Client: A methionine on one strand of my target, a Tobe domain protein from Bacteroidota, lies against a helix of my 65-residue minibinder.

Target: MDTLSKIYTRMNKIKGEIIAIKSSGSVSIVKINVNNHIISSILLENKGDSFIKIAAHVSVLFKETAVVIAKGTVANISLQNKFSGPIISLEKGAILSILTIHTALGNISSMITTNAVEQLKLSLNDTVTAMIKSNEIMLAV

Starting binder: SEEEELKGYSPEMRIMIKNQRNFQKEGRKAYEAMQAAIAAGKDEEEAERDEMLRLMIAWDKYPPS

Co-folded model of the target and the binder:
């Protein structure tokens, strides 16, 4: 891990196309298509002159620390963004661990406690579900 | 004006909205710089790493919450 990683937030970047926007008052839900799968993101006060438009190509950004990992069946949970796949990389530190999951969206990295890795008995090639809250996503060009 | 636009929001909500907007502006700048560098002959992987670094800096400066 280099010095810049110690200073700045590490994140995931996934490219997609906006296919729907639903607005109510100051809040909008944006649906982004990535390889025929849908990511949902929440926006506040979407301006009429913004790049957030149907058919726009955007980057979907979220921190490694915002990615929740589940092993086994995920039922009755409010998280809208859930994507499953095998663990393809697992780097265990003393306190924190970083894992990468190969999903239909591409590779998603997650930073969780090493205790969680041990409690869930996570290993390479285990199939897990990576989950991200809609309000933990930022969109950019 | 942005000040009139955000009239009626709590101070916390105004900060969240401004941070979202500022992050998006920084993201556009980072993207455009990356595209310009590639067009000028820079290695694509290097240009993409530079864009990611700018996005990481922007996120820390303008967090969503």
């Amino acid at each position: 891990m280099d010095t810049l990683s110690k200073i700045y937030t590490r994140m995931n970047k996934i490219k997609g196309e906006i296919i729907a926007i639903k607005s109510s008052g100051s809040v909008s839900i944006v649906k982004i298509n990535v390889n025929n799968h849908i990511i949902s993101s929440i926006l506040l006060e979407n301006k009429g002159d913004s790049f957030i438009k149907i058919a726009a190509h955007v980057s979907v950004l979220f921190k490694e620390t915002a990615v929740v990992i589940a092993k086994g069946t995920v039922a009755n949970i409010s998280l809208q963004n859930k994507f499953s796949g095998p663990i393809i990389s697992l780097e265990k530190g003393a306190i924190l661990s970083i894992l990468t999951i190969h999903t239909a969206l591409g590779n998603i990295s997650s930073m969780i406690t090493t205790n969680a890795v041990e409690q869930l008995k996570l290993s390479l090639n285990d199939t897990v579900t990576a989950m991200i809250k809609s309000n933990e996503i930022m969109l950019a060009v | 004006s942005e000040e009139e636009e955000l009239k009626g929001y709590s101070p916390e909500m105004r900060i969240m909205i401004k941070n979202q907007r500022n992050f998006q502006k920084e993201g556009r700048k980072a993207y455009e710089a990356m595209q310009a560098a590639i067009a000028a002959g820079k290695d694509e992987e290097e240009a993409e790493r530079d864009e990611m670094l700018r996005l990481m800096i922007a996120w820390d400066k303008y967090p969503p919450s």

Consultant: All the structures and binding effects here come from computation, not measurement. Each step is compared with the baseline, the best design so far, and replacements are always in the binder.

Client: Take Y to F at position 9, R to W at position 28 and D to P at position 60. Beneficial, detrimental or neutral?

Consultant: Detrimental, by prediction. Loop residue 9 loses its hydrogen bond to target E45, while residue 28, on helix 2, still touches target V141. Proline in helix 3 gives up hydrogen bonds to target T9 and may distort the helix. No single cause is isolated.

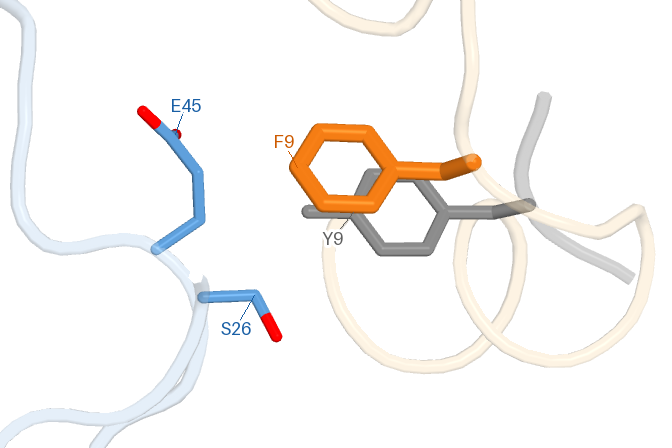
Y to F at position 9 beside target S26 and E45, with the old side chain gray, the new one orange and target residues blue. Throughout, dashed lines are the polar contacts of just the one model drawn; the text follows the consensus of the predictions, so the two can differ.

Client: Is weaker binding predicted with M to E at position 56?

Consultant: No, better binding is predicted. Methionine on helix 3 lies against target Y8 through M11. Glutamate leaves Y8 but keeps the rest and hydrogen-bonds to the backbone of target M11, plausibly satisfying an exposed polar group. This becomes the baseline.

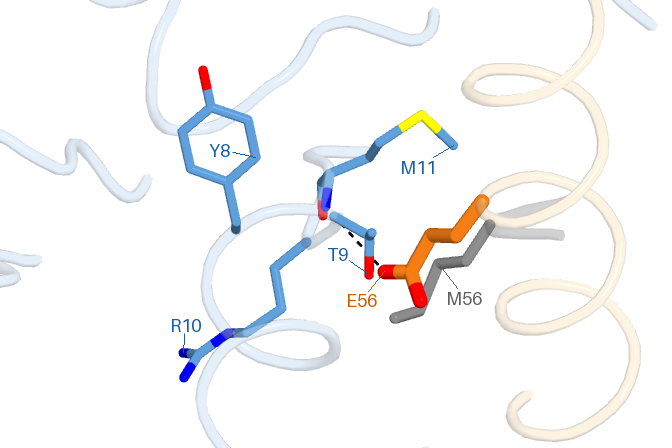
M to E at position 56, with target Y8, T9, R10 and M11.

Client: Assume W to D at position 59. Is binding predicted to drop?

Consultant: Yes, sharply, and no reliable binding arrangement emerges. This helix 3 tryptophan covers target M11, L61, F62, K63 and M138. A charged carboxylate probably suits that largely nonpolar patch poorly.

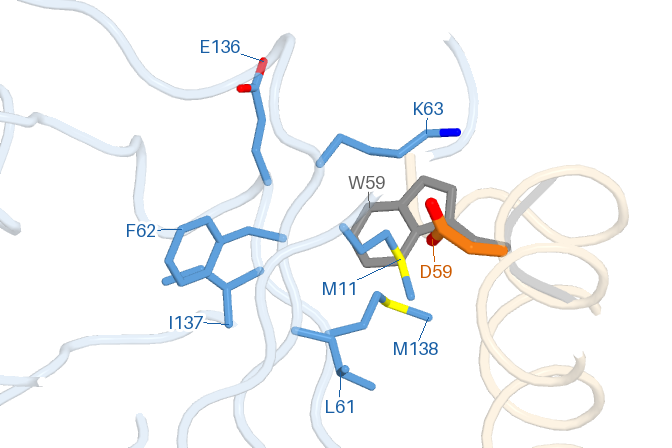
W to D at position 59, overlaid on the earlier pose, near target M11, L61, K63 and M138.

Client: How would you label Q to K at position 24, E to K at position 51 and L to Q at position 55?

Consultant: Strongly detrimental in the prediction, which cannot place the binder confidently. On helix 2, Q24 had touched target F51. On helix 3, E51 had paired with target K13 and L55 with target L61. Charge repulsion and lost nonpolar packing could both contribute.

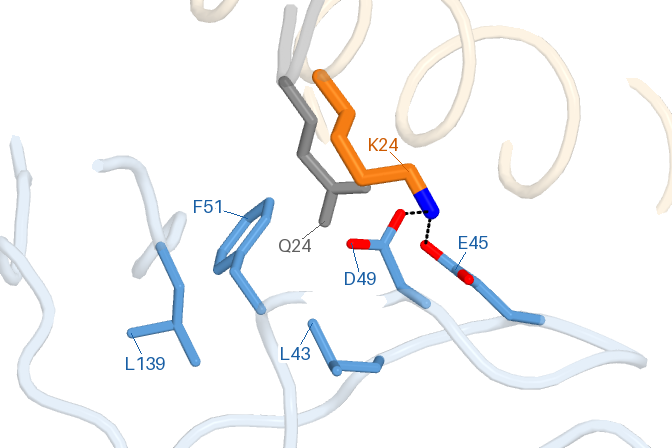
Q to K at position 24, near target L43, F51 and L139.

Client: Should I expect T in place of Y at position 62 to bind less well?

Consultant: Yes, weaker binding is predicted. The loop tyrosine only grazes target M138, and threonine makes no lasting contact. Binder P64 also loses M138, so the ring may help position the tail.

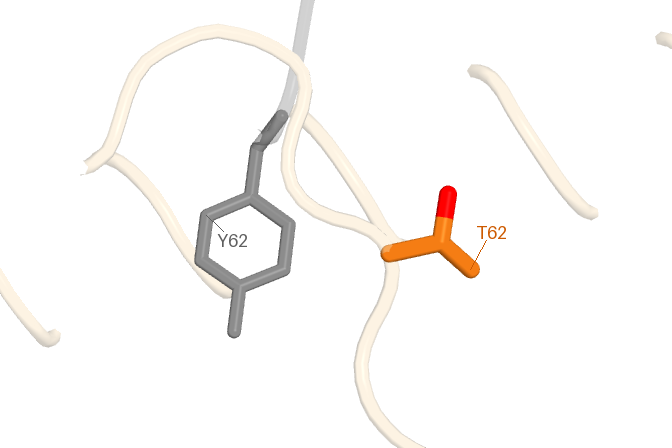
Y to T at position 62, with the old binder overlaid on the new pose and no target residue near enough to draw.

Client: Suppose I to N at position 17. Does predicted binding fall?

Consultant: Yes, steeply. Isoleucine on helix 2 rests on target L44 and E45, whereas asparagine keeps only L44. Binder Y9 also loses E45 and binder M16 loses L44, suggesting that the branched nonpolar side chain holds this cluster together.

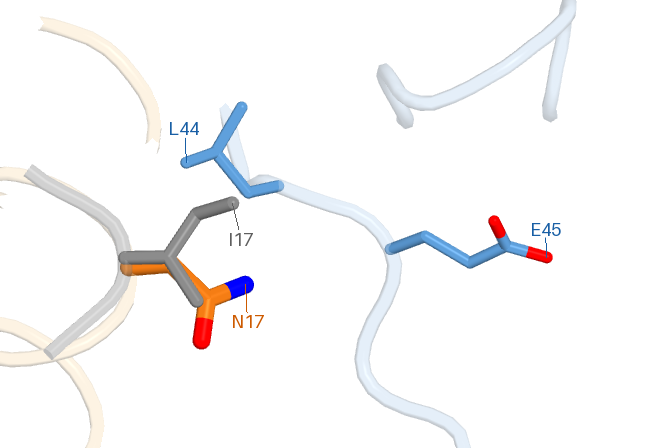
I to N at position 17, with target L44 and E45.

Client: What label fits M to W at position 16, N to L at position 19 and E to Y at position 56?

Consultant: Strongly detrimental, as modelled, and the binder sits differently. On helix 2, residue 16 still meets target L44 and residue 19 still lacks a steady partner. Residue 56 trades its bond to the target M11 backbone for contact with target K63. Their effects cannot be separated.

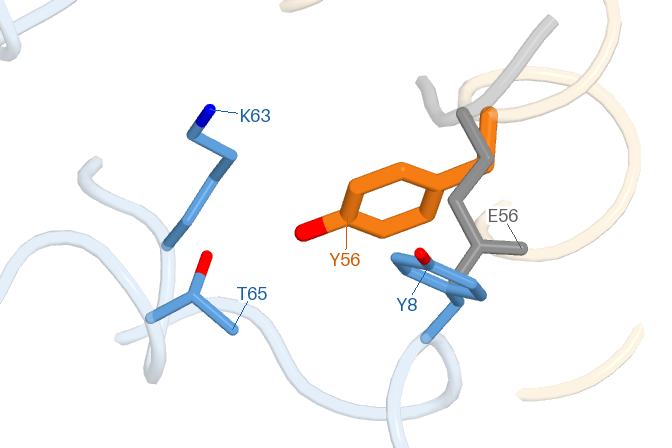
E to Y at position 56, with the old binder overlaid on the new pose, near target Y8, K63 and T65.

Client: Would you anticipate a loss from L to N at position 55?

Consultant: Yes, much weaker binding is predicted. Both side chains touch target L61, so the cost may come from putting a polar amide against a nonpolar surface.

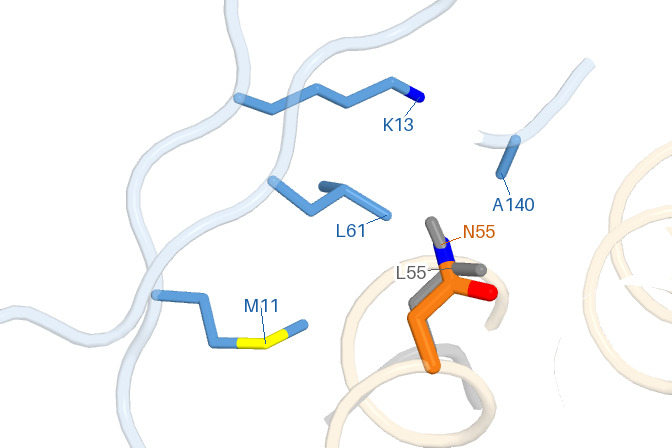
L to N at position 55, near target M11, K13, L61 and A140.

Client: With S to Q at position 65, is binding predicted to drop?

Consultant: No, it's predicted to rise. The terminal serine has no steady partner. Glutamine reaches target N135 and M138 and hydrogen-bonds to the target I42 backbone, probably anchoring the tail. Binder Q24 also gains a bond to the target L139 backbone. This replacement joins the baseline.

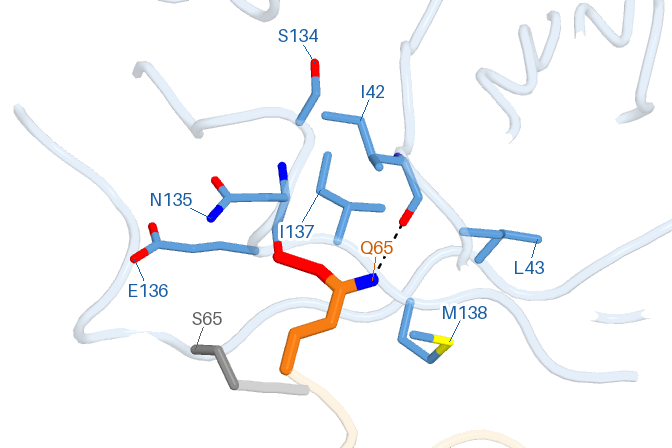
S to Q at position 65, near target I42, N135 and M138.

Client: Choose a label for W to Y at position 59.

Consultant: Detrimental, the prediction says. Tyrosine keeps target M11, K63 and M138 and bonds to the target E136 backbone, but loses target L61. Helix 2 loses contacts too, perhaps because accommodating the hydroxyl shifts the binder.

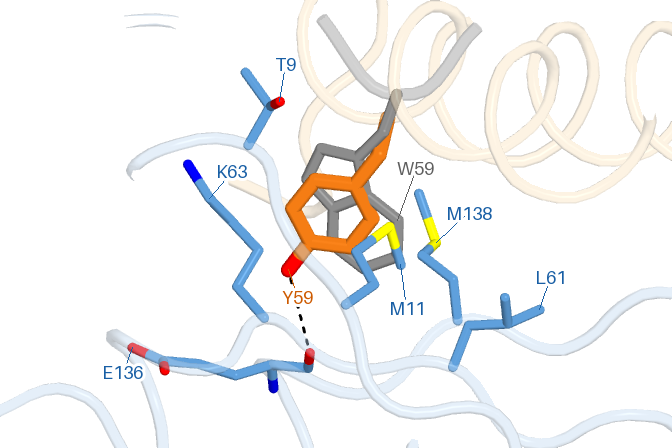
W to Y at position 59, near target M11, L61, E136 and M138.

Client: Is weaker binding predicted for R to S at position 21, M to A at position 52 and D to E at position 60?

Consultant: Yes, far weaker binding is predicted. Residue 21, on helix 2, loses its faint contact with target E45 and K47. On helix 3, alanine only brushes target M11, where methionine covered it and K13, and residue 60 leaves target M1 and T9. Any of these could matter.

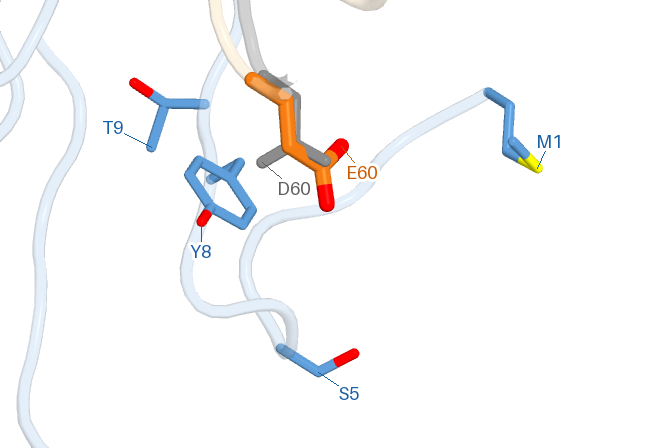
D to E at position 60, near target M1, S5, Y8 and T9.

Client: Assume P to S at position 64. Does modelled binding decline?

Consultant: Yes, it declines. The tail proline sits against target M138, which serine hardly reaches. The ring likely supplies both nonpolar surface and rigidity.

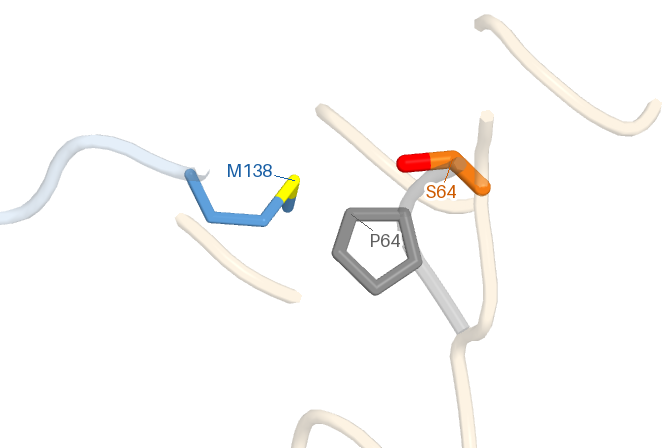
P to S at position 64, with target M138.

Client: And your label for R to K at position 21?

Consultant: Strongly detrimental by prediction, although the charge is kept. Arginine skims target E45 and K47, and lysine only E45. Binder residues 24, 60 and 65 also lose contacts, but these changes don't readily explain so large an effect.

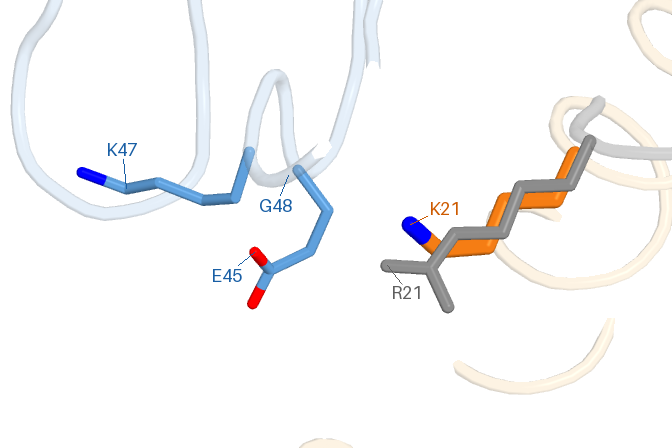
R to K at position 21, near target E45, K47 and G48.

Client: Would one anticipate poorer modelled binding with Y to F at position 9, M to Q at position 52 and L to F at position 55?

Consultant: Yes, much poorer binding is expected. Residue 9 loses target E45, and residue 52 exchanges packing on target M11 and K13 for a bond to the M11 backbone. Residue 55 adds target K13 and A140 to L61, so wider contact there doesn't rescue the combination.

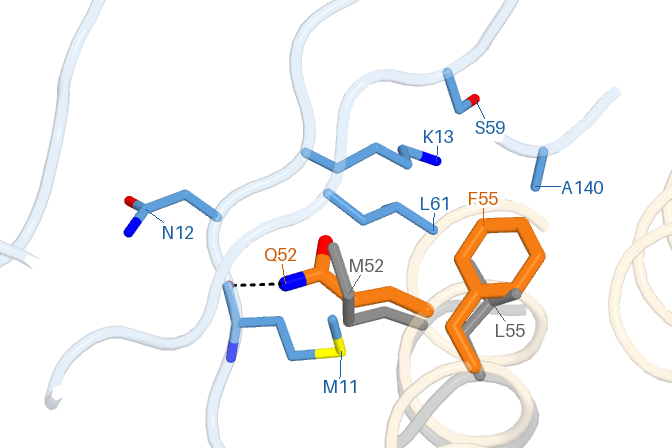
L to F at position 55 and M to Q at position 52, near target M11, K13, L61 and A140.

Client: Suppose Y to W at position 9, I to S at position 17 and R to F at position 28. Is a drop predicted?

Consultant: Yes, a drop is predicted. Residue 9 swaps target E45 for L44, serine takes up a hydrogen bond to E45, and residue 28 stays on target V141. Losing isoleucine's nonpolar bulk may contribute, though it isn't isolated here.

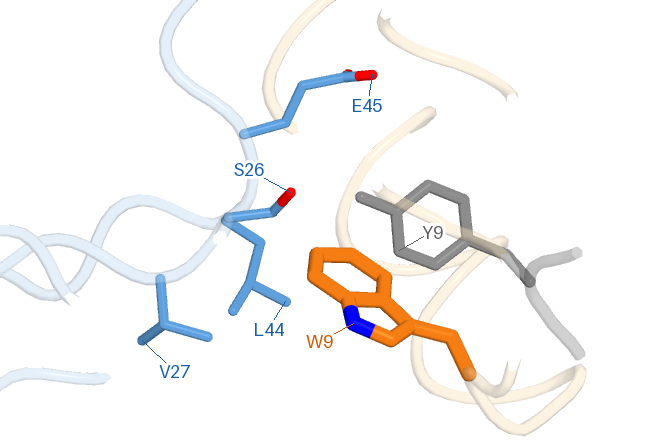
Y to W at position 9, near target S26, V27, L44 and E45.

Client: How do you label E to D at position 32, W to A at position 59 and Q to L at position 65?

Consultant: Beneficial in the prediction, and all three enter the baseline. Residue 32, on helix 2, has no steady partner either way. Alanine keeps target M11 and M138 but releases L61 and K63, possibly making room for binder D60's new salt bridge with K63. Leucine gives up the backbone bond and nestles against target I42, L44 and N135. The credit belongs to the combination.

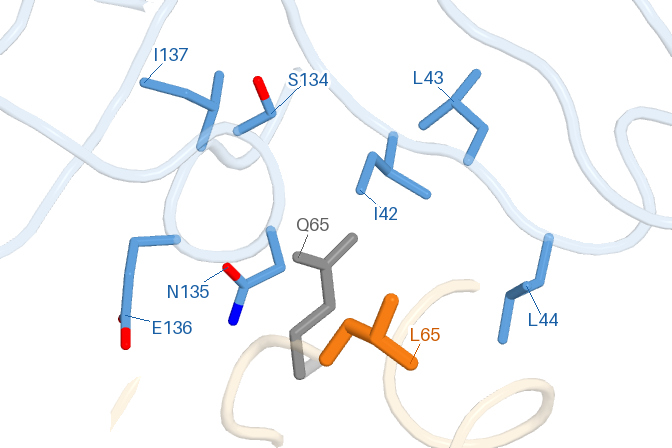
Q to L at position 65, near target I42, L44 and N135.

Client: Should I expect less binding from Y to R at position 31, L to F at position 55 and E to A at position 56?

Consultant: Yes, less is expected. Residue 31, on helix 2, keeps target V141, and residue 55 adds target K13. Alanine loses the bond to the target M11 backbone, and binder D60 loses its bond to the target T9 backbone. Those losses are a plausible, unproven cause.

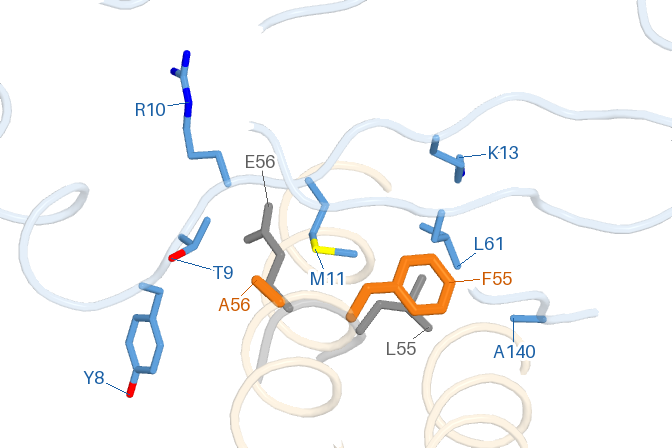
E to A at position 56 and L to F at position 55, near target T9, M11, K13 and L61.

Client: Assume Q to Y at position 24, R to G at position 28 and K to E at position 42. Does predicted binding fall?

Consultant: No, it's predicted to stay about level. Tyrosine extends from target F51 to L43 and I52, glycine abandons target V141, and loop residue 42 has no steady partner either way. Gains and losses may cancel. The baseline stands.

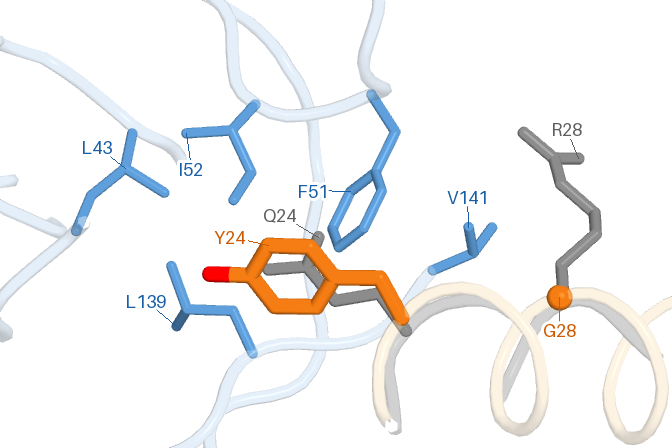
Q to Y at position 24 and R to G at position 28, near target L43, F51, I52 and V141.

Client: Which label suits Y to F at position 9 alone?

Consultant: Neutral, by prediction, so the baseline stays. The hydrogen bond to target E45 disappears, but the ring still lies on target S26 and E45. The hydroxyl seems dispensable in this design.

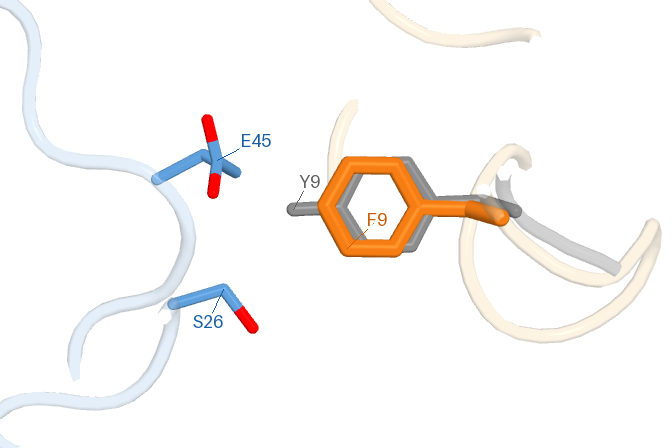
Y to F at position 9, with target S26 and E45.

Client: Which design comes out best?

Consultant: The one with D32, E56, A59 and L65, predicted to bind far better than the start, with a confidently modelled interface.

Final binder: SEEEELKGYSPEMRIMIKNQRNFQKEGRKAYDAMQAAIAAGKDEEEAERDEMLRLEIAADKYPPL

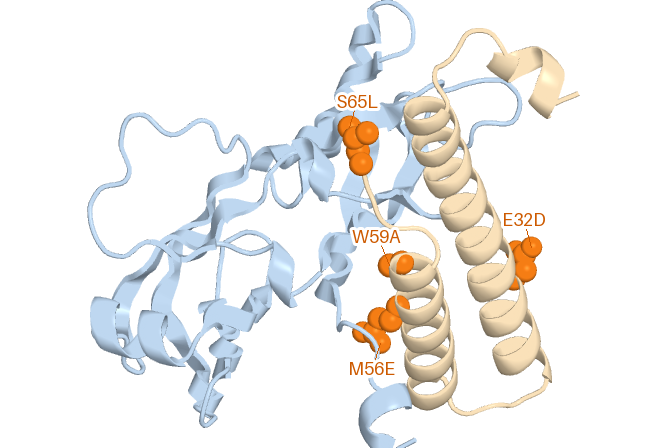
The final complex, with the target pale blue, the binder pale orange and side chains differing from the start as orange spheres.

Client: So what does this target want from a binder?

Consultant: The predictions favor nonpolar packing bordered by well-placed polar contacts. That means binder I17 on target L44 and E45, L55 on target L61, P64 on target M138, and an aromatic ring at position 9. Binder E56 bonds to the target M11 backbone, while D60 engages target T9 and K63. Position 65 does better with a side chain that reaches target I42 and N135, and the best design pairs leucine there with a small alanine at 59.

They also favor keeping binder R21 and Y62, despite their light contacts. The replacements they disfavor include asparagine at 17 or 55, aspartate or tyrosine at 59, and serine at 64.